Q: What is the target, and what is the starting design?

A: The target is a gas vesicle protein from Eubacteriales, possibly just one domain of it, and the binder is a 90-residue minibinder. Every structure and outcome here is a computational prediction, and none comes from an assay.

Target sequence: MGVVDVVRATEDFFRVVLNKDTSVIAVVPTEDGWNVRAEVIEDIEYLRERAKDDVVALYEVRLDRLLNILGFDRIDMRERDDFGSKG

Starting binder: DEAVKLFNEIIELFNKIRKKAGLPGKIDYEAPKSEELGIALNFLRYTFPNLAGKDDEIKEKFEKDPDLKKDLKELKKLIEKFKKEIEKLQ

Predicted starting complex, target first:
């Protein structure tokens, strides 16, 4: 099972289960399979003050050697600092 | 809360089946909040048909081992029950 298959399984999981597109940024082998870090850009376009402050959610996803998802967690959210941009 | 209890029972059965099939690791996804039950249903419906992945040895175990077949039938029934519980909340 190669890294490409792990990436595709993770992307498919996000599309089917979470209805989100994702960008896989890391794939790490584990004892039980794989840990994957994936980013999702959250849609906040209707918040005009924050149109330039994209929210990027970082997920950690755990897969077994058969590429089944064992679990997933949102481990970080990054956004541009609105106070910093205005002072 | 009745749906959350059922979800946990389903995860326990998933993990029992995985252990019997010789799969290392556990599904550790919890659905602690009622607003997340739709995602939880999607997870179960995605995972159940893909439990063996592309592994022919695991697929054969699921098709030929009576104990695993029994557990898989029960798992399918519980997932359908969970779906119905969620539909009551809509």
């Amino acid at each position: 099972m190669g890294v490409v298959d792990v990436v595709r399984a993770t992307e498919d999981f996000f599309r089917v289960v979470l209805n989100k597109d994702t960008s896989v940024i890391a794939v790490v082998p584990t004892e039980d399979g794989w840990n994957v870090r994936a980013e999702v850009i959250e849609d906040i376009e209707y918040l005009r003050e924050r149109a330039k402050d994209d929210v990027v959610a970082l997920y950690e996803v755990r897969l077994d050697r058969l590429l089944n998802i064992l679990g997933f967690d949102r481990i970080d959210m990054r956004e541009r600092d609105d106070f910093g941009s205005k002072g | 809360d009745e749906a959350v209890k059922l979800f946990n029972e389903i995860i326990e059965l998933f993990n029992k089946i995985r252990k019997k099939a010789g799969l290392p690791g556990k599904i550790d996804y919890e659905a602690p909040k009622s607003e997340e039950l739709g995602i939880a249903l999607n997870f179960l419906r995605y995972t159940f048909p893909n439990l063996a992945g592309k592994d022919d040895e695991i697929k054969e175990k699921f098709e030929k081992d009576p104990d695993l077949k029994k557990d898989l039938k029960e798992l399918k029934k519980l997932i359908e029950k969970f779906k119905k519980e969620i539909e009551k909340l809509q």

Q: How does the binder sit?

A: Its second helix lies against a helix of the target. Binder I39 meets target L18, N42 rests on V17 and hydrogen-bonds to its backbone, and F43 touches F13 and I69. Binder Y46 covers F13, V16 and V17 while hydrogen-bonding to D12.

One binder loop sets L23, I27 and Y29 against target L66, L70 and F72, respectively. Its D28 makes a salt bridge with target R62 and a backbone-to-backbone hydrogen bond with L70. In another loop, binder N50 and L51 form backbone hydrogen bonds to target N68, while D55 pairs with R65 and touches L66. From the first helix, binder R18 makes a salt bridge with target D64.

Q: The first step mutates the binder from D to S at position 28 and I to V at position 86. What happens?

A: Predicted affinity is higher, and this variant becomes the incumbent, the best design so far and the base for further mutations. Serine gives up the salt bridge to target R62 but keeps the backbone bond to L70, so the bridge appears dispensable. Position 86, in the fourth helix, has no steady target contact before or after. The contacts do not explain the gain, and neither mutation can be credited alone.

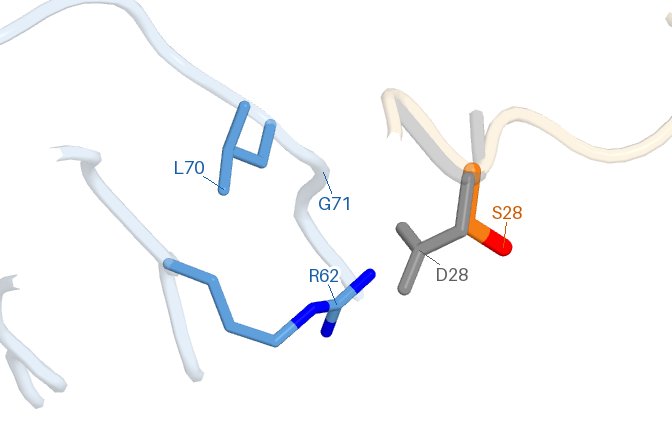
D to S at position 28 is shown with target R62, L70 and G71, with the old side chain gray, the new one orange and target residues blue. Only one of the repeated predictions is pictured each time, with dashes for its possible hydrogen bonds; some don't hold up in repeat predictions, and the text doesn't count them.

Q: What about I to M at position 27?

A: Predicted affinity is lower. Methionine still lies against target L70, and binder S28 gains a backbone hydrogen bond to R62, but a contact that the incumbent's P24 makes with target D32 disappears. Replacing a branched side chain with a flexible, unbranched one may shift the loop.

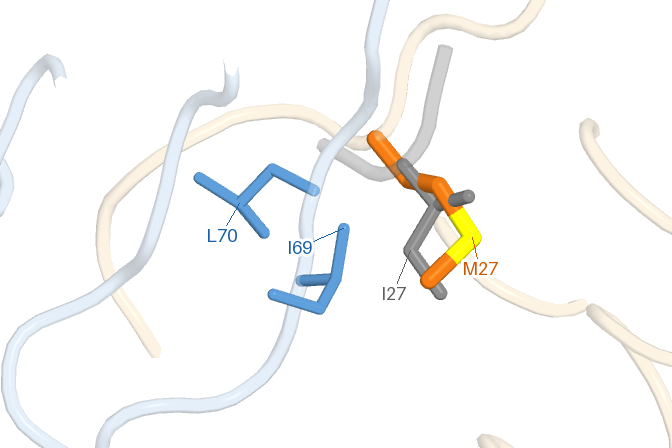
I to M at position 27 is shown with target I69 and L70.

Q: And E to K at position 30?

A: The charge reversal lowers predicted affinity. Neither side chain at this loop position holds a steady contact with the target, so the contacts leave the loss unexplained.

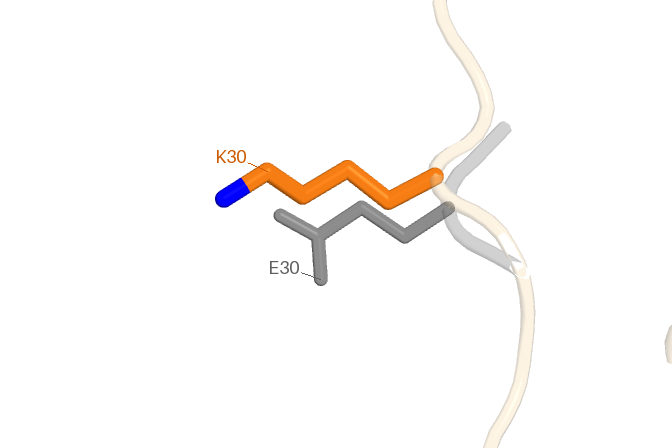
E to K at position 30 is shown, with no target residue near enough to draw.

Q: What if I to M at position 27 comes with T to N at position 47?

A: The pair has lower predicted affinity than the incumbent. In the second helix, N47 hydrogen-bonds to the backbone of target I69, where threonine had no steady contact, and binder F43 now reaches G71. M27 stays on L70, but binder P24 again loses target D32, and binder E30 comes close to the like-charged target D73. The added contacts do not rescue a design carrying M27.

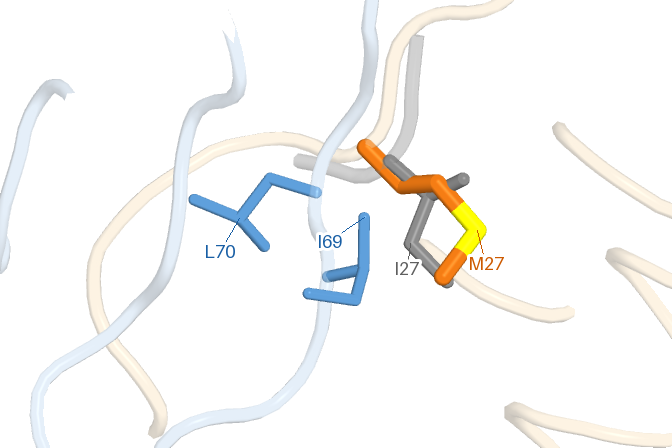
I to M at position 27 is shown with target I69 and L70.

Q: How does E to S at position 60 fare?

A: Predicted affinity is about the same, so the incumbent stays. This third-helix position does not engage the target with either residue.

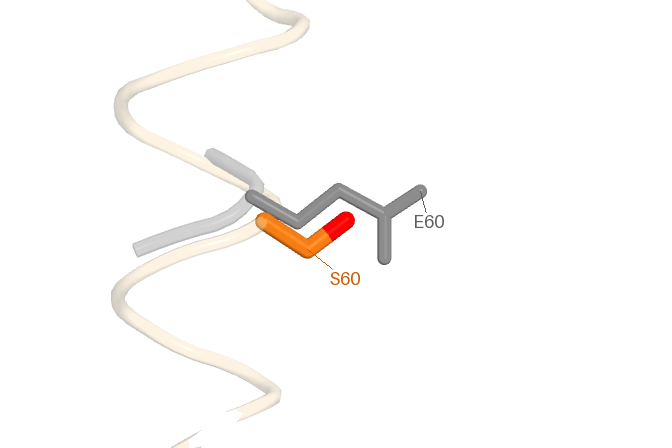
E to S at position 60 is shown, with no target residue within drawing range.

Q: And E to K at position 74?

A: It leaves predicted affinity essentially unchanged and is not kept. Glutamate and lysine both lack steady target contacts here in the fourth helix, which may be why the charge matters little.

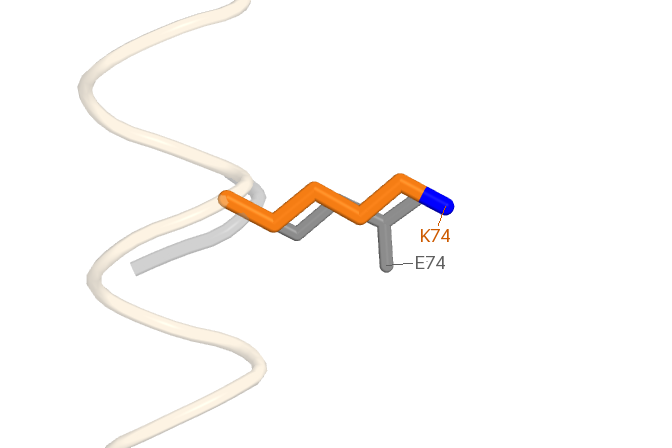
E to K at position 74 is shown, without any nearby target residue.

Q: What follows from R to A at position 18 with P to L at position 24?

A: Predicted affinity is far lower, and the binder can no longer be placed reliably. Alanine cannot replace arginine's salt bridge to target D64, while leucine removes the rigid proline that touched target D32. Either could be responsible.

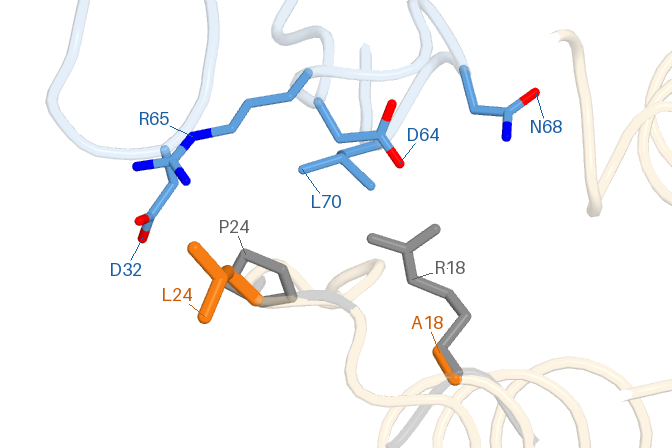
R to A at position 18 and P to L at position 24 are overlaid on the earlier pose, with target D32, D64, R65, N68 and L70.

Q: What about I to M at position 27 with I to T at position 39?

A: Predicted affinity falls a long way. M27 keeps its contact with target L70, but where I39 sat against target L18, the smaller, polar threonine only grazes V17 and L18. The loss exceeds that with M27 alone, suggesting that this nonpolar patch needs fuller hydrophobic cover.

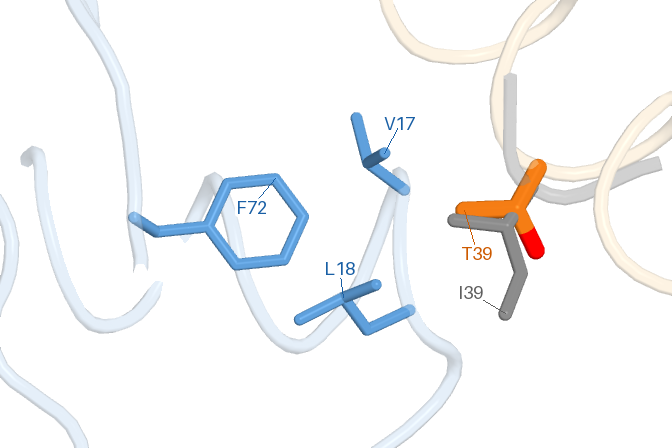
I to T at position 39 is shown with target V17, L18 and F72.

Q: And R to Y at position 18 with I to R at position 27?

A: The result is much lower predicted affinity, with an uncertain binding position. Tyrosine lacks the charge to pair with target D64, and arginine puts a charge where isoleucine met the nonpolar target L70. Both are plausible costs, but they cannot be separated.

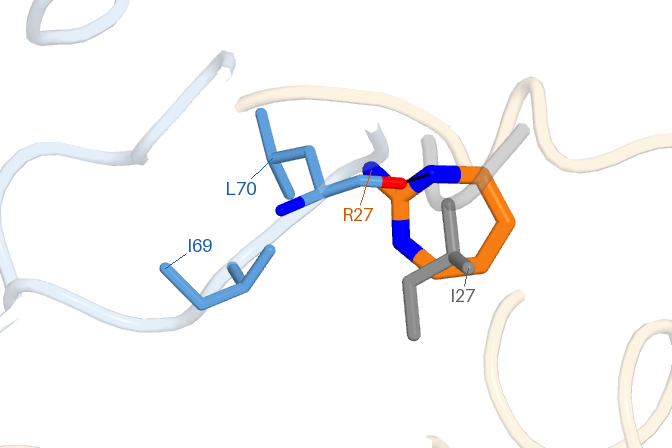
I to R at position 27 is shown with target I69 and L70.

Q: How do L to F at position 51 and I to F at position 58 do?

A: Together they make predicted affinity far lower. Binder L51 had a backbone hydrogen bond to target N68, and I58, in the third helix, brushed target L66. Neither phenylalanine keeps a steady contact, and binder N50 loses its bond to N68 too. Since backbone bonds depend on loop geometry, one or both bulky rings may be displacing the loop.

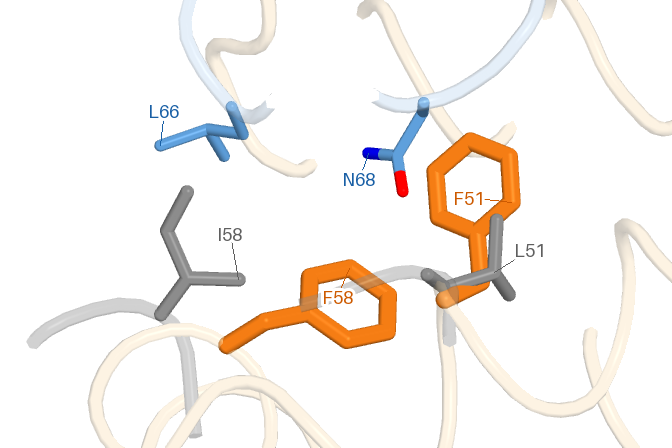
L to F at position 51 and I to F at position 58 are shown with target L66 and N68.

Q: What about G to V at position 25 with Y to L at position 29?

A: Predicted affinity drops sharply, and no dependable arrangement of the complex emerges. G25 lightly touched target L70, and Y29 lay against target F72. Valine restricts backbone shapes that glycine allows, and leucine removes an aromatic pairing, so either might unsettle this loop.

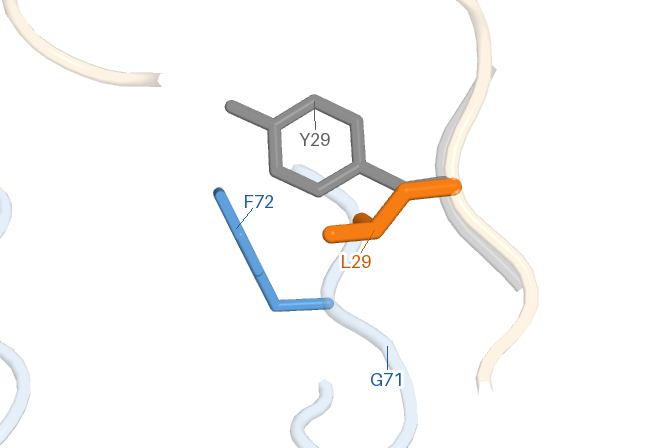
Y to L at position 29 is shown with target G71 and F72.

Q: And I to A at position 27?

A: That mutation alone gives far lower predicted affinity. Alanine still touches target L70, and, as with methionine alone, binder S28 gains a backbone bond to R62 while P24 loses D32. Mere contact with L70 seems insufficient: isoleucine's bulk and branching probably fill the space and hold the loop better than either replacement.

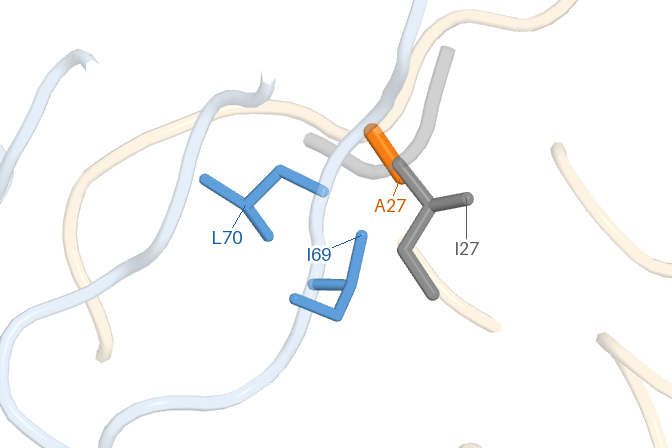
I to A at position 27 is shown with target I69 and L70.

Q: What does K to A at position 84 do?

A: Predicted affinity hardly moves, and the incumbent stands. Neither residue at this fourth-helix position has a steady target contact.

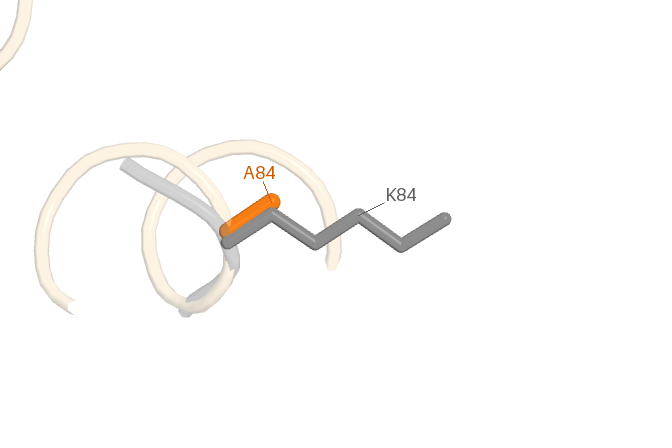
K to A at position 84 is shown, with no target residue close enough to include.

Q: What about R to L at position 18 with A to V at position 52?

A: Much lower affinity is predicted, and the binder's placement is unreliable. Leucine cannot form the salt bridge to target D64, and valine adds bulk where the loop's A52 skimmed target L66 and N68. Each variant lacking binder R18 has fared badly, which points to that bridge, though each also carries another mutation.

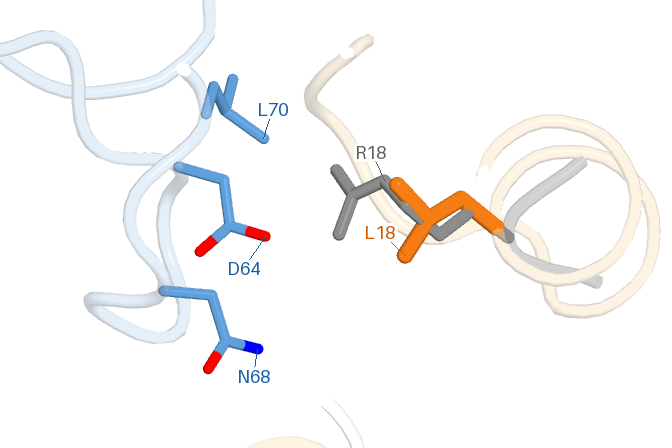
R to L at position 18 is overlaid on the earlier pose, with target D64, N68 and L70.

Q: And Y to F at position 29 with I to M at position 39?

A: Predicted affinity is far lower, although both mutations are conservative. F29 still meets target F72, and M39 touches target V17 as well as L18. The contacts do not account for the loss. The missing hydroxyl or methionine's flexibility could matter, but neither is tested alone.

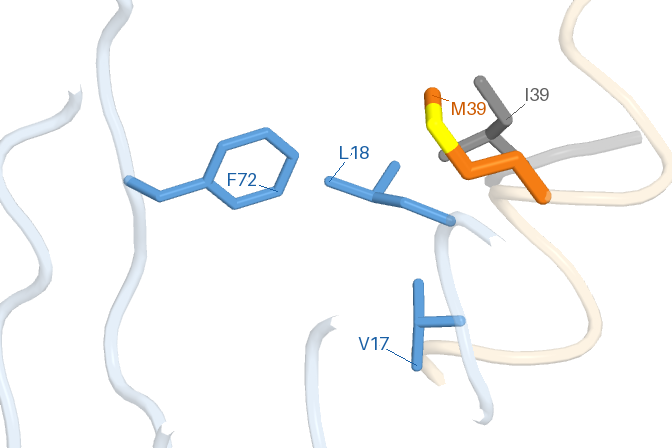
I to M at position 39 is shown with target V17, L18 and F72.

Q: How does K to V at position 26 turn out?

A: Predicted affinity goes down. Lysine grazed target L70, whereas valine makes a backbone hydrogen bond to target R62. Its branching near the backbone may bend the loop unfavorably despite the new bond.

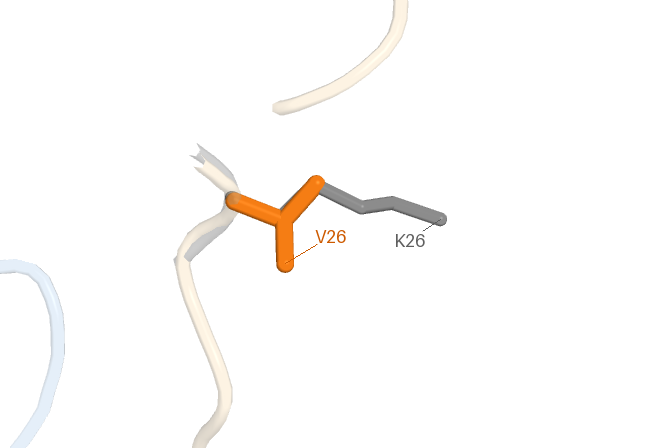
K to V at position 26 is shown, with no target residue near enough to appear.

Q: What about P to K at position 24?

A: Predicted affinity is higher, making this the new incumbent. Lysine lies against target D32, as proline did. A positive charge beside that acidic residue may help, as may a freer backbone, but no salt bridge is predicted, so the reason remains an inference.

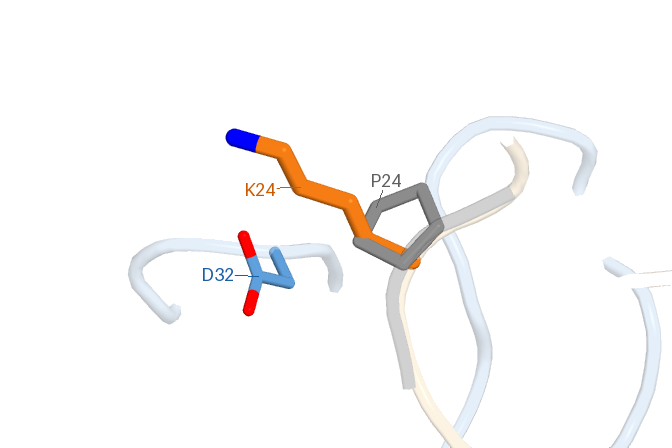
P to K at position 24 is shown with target D32.

Q: And K to Q at position 69?

A: Predicted affinity stays level with the new incumbent, so the mutation is dropped. This fourth-helix position has no lasting contact with the target either way.

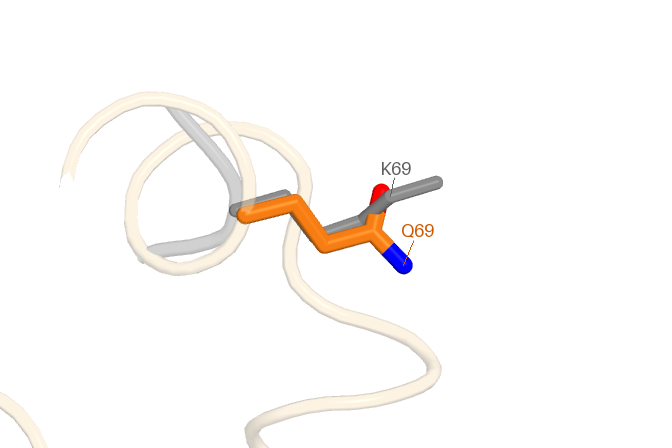
K to Q at position 69 is shown, with no target residue in drawing range.

Q: What about K to R at position 26?

A: There is no clear change in predicted affinity, and lysine stays. Arginine brushes target R62 as well as L70. Unlike valine, it preserves a long, flexible, positive side chain, which may explain why it is tolerated.

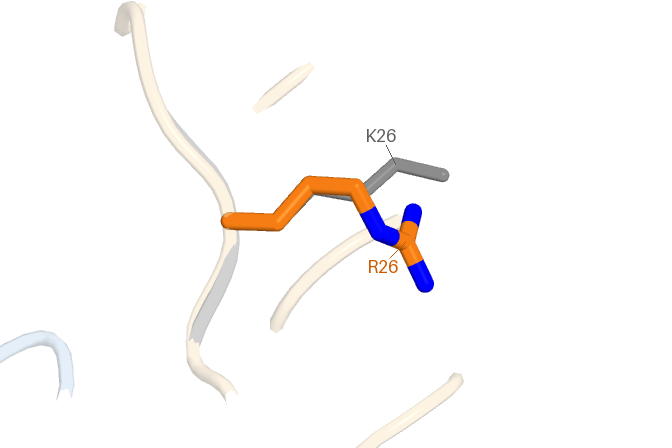
K to R at position 26 is shown, with no target residue close enough to draw.

Q: Which design is best overall?

A: The incumbent carrying P to K at position 24, D to S at position 28 and I to V at position 86. Its predicted affinity is higher than the starting design's, and its interface is modelled with confidence. It keeps most of the original contacts and has K24 against target D32, but lacks the salt bridges to target R62 and R65.

Final binder: DEAVKLFNEIIELFNKIRKKAGLKGKISYEAPKSEELGIALNFLRYTFPNLAGKDDEIKEKFEKDPDLKKDLKELKKLIEKFKKEVEKLQ

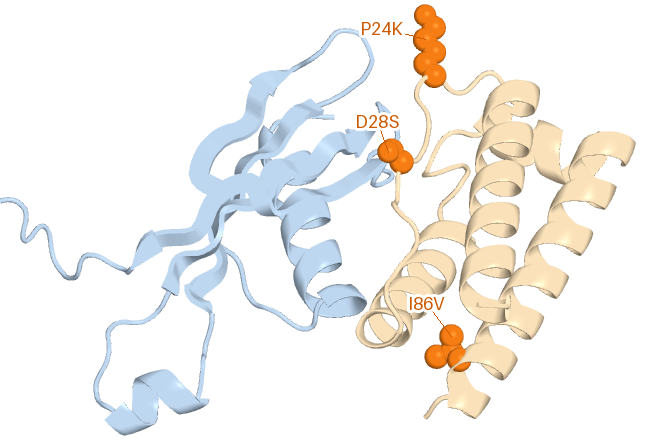
The final complex is shown with the target pale blue, the binder pale orange and the side chains that differ from the start as orange spheres.

Q: What does this target want from a binder?

A: The predictions favor well-fitted hydrophobic side chains: most clearly isoleucine at binder position 27 against target L70, and probably isoleucine at 39 against target L18. Binder L23, N42, F43 and Y46 also carry the modelled interface, though none is varied. Paired mutations suggest keeping arginine at 18 for target D64, tyrosine at 29 for target F72, and the loop shape that bonds binder N50 and L51 to target N68. Lysine is favored over proline at 24, serine suffices at 28, and lysine or arginine suits 26.

The predictions argue against methionine or alanine at binder position 27, valine at 26 and lysine at 30, and, less certainly, against extra bulk at 25, 51, 52 and 58. The mutations at 60, 69, 74 and 84 make little difference. Added contacts alone do not ensure higher predicted affinity, since several variants gain a hydrogen bond and still fall behind.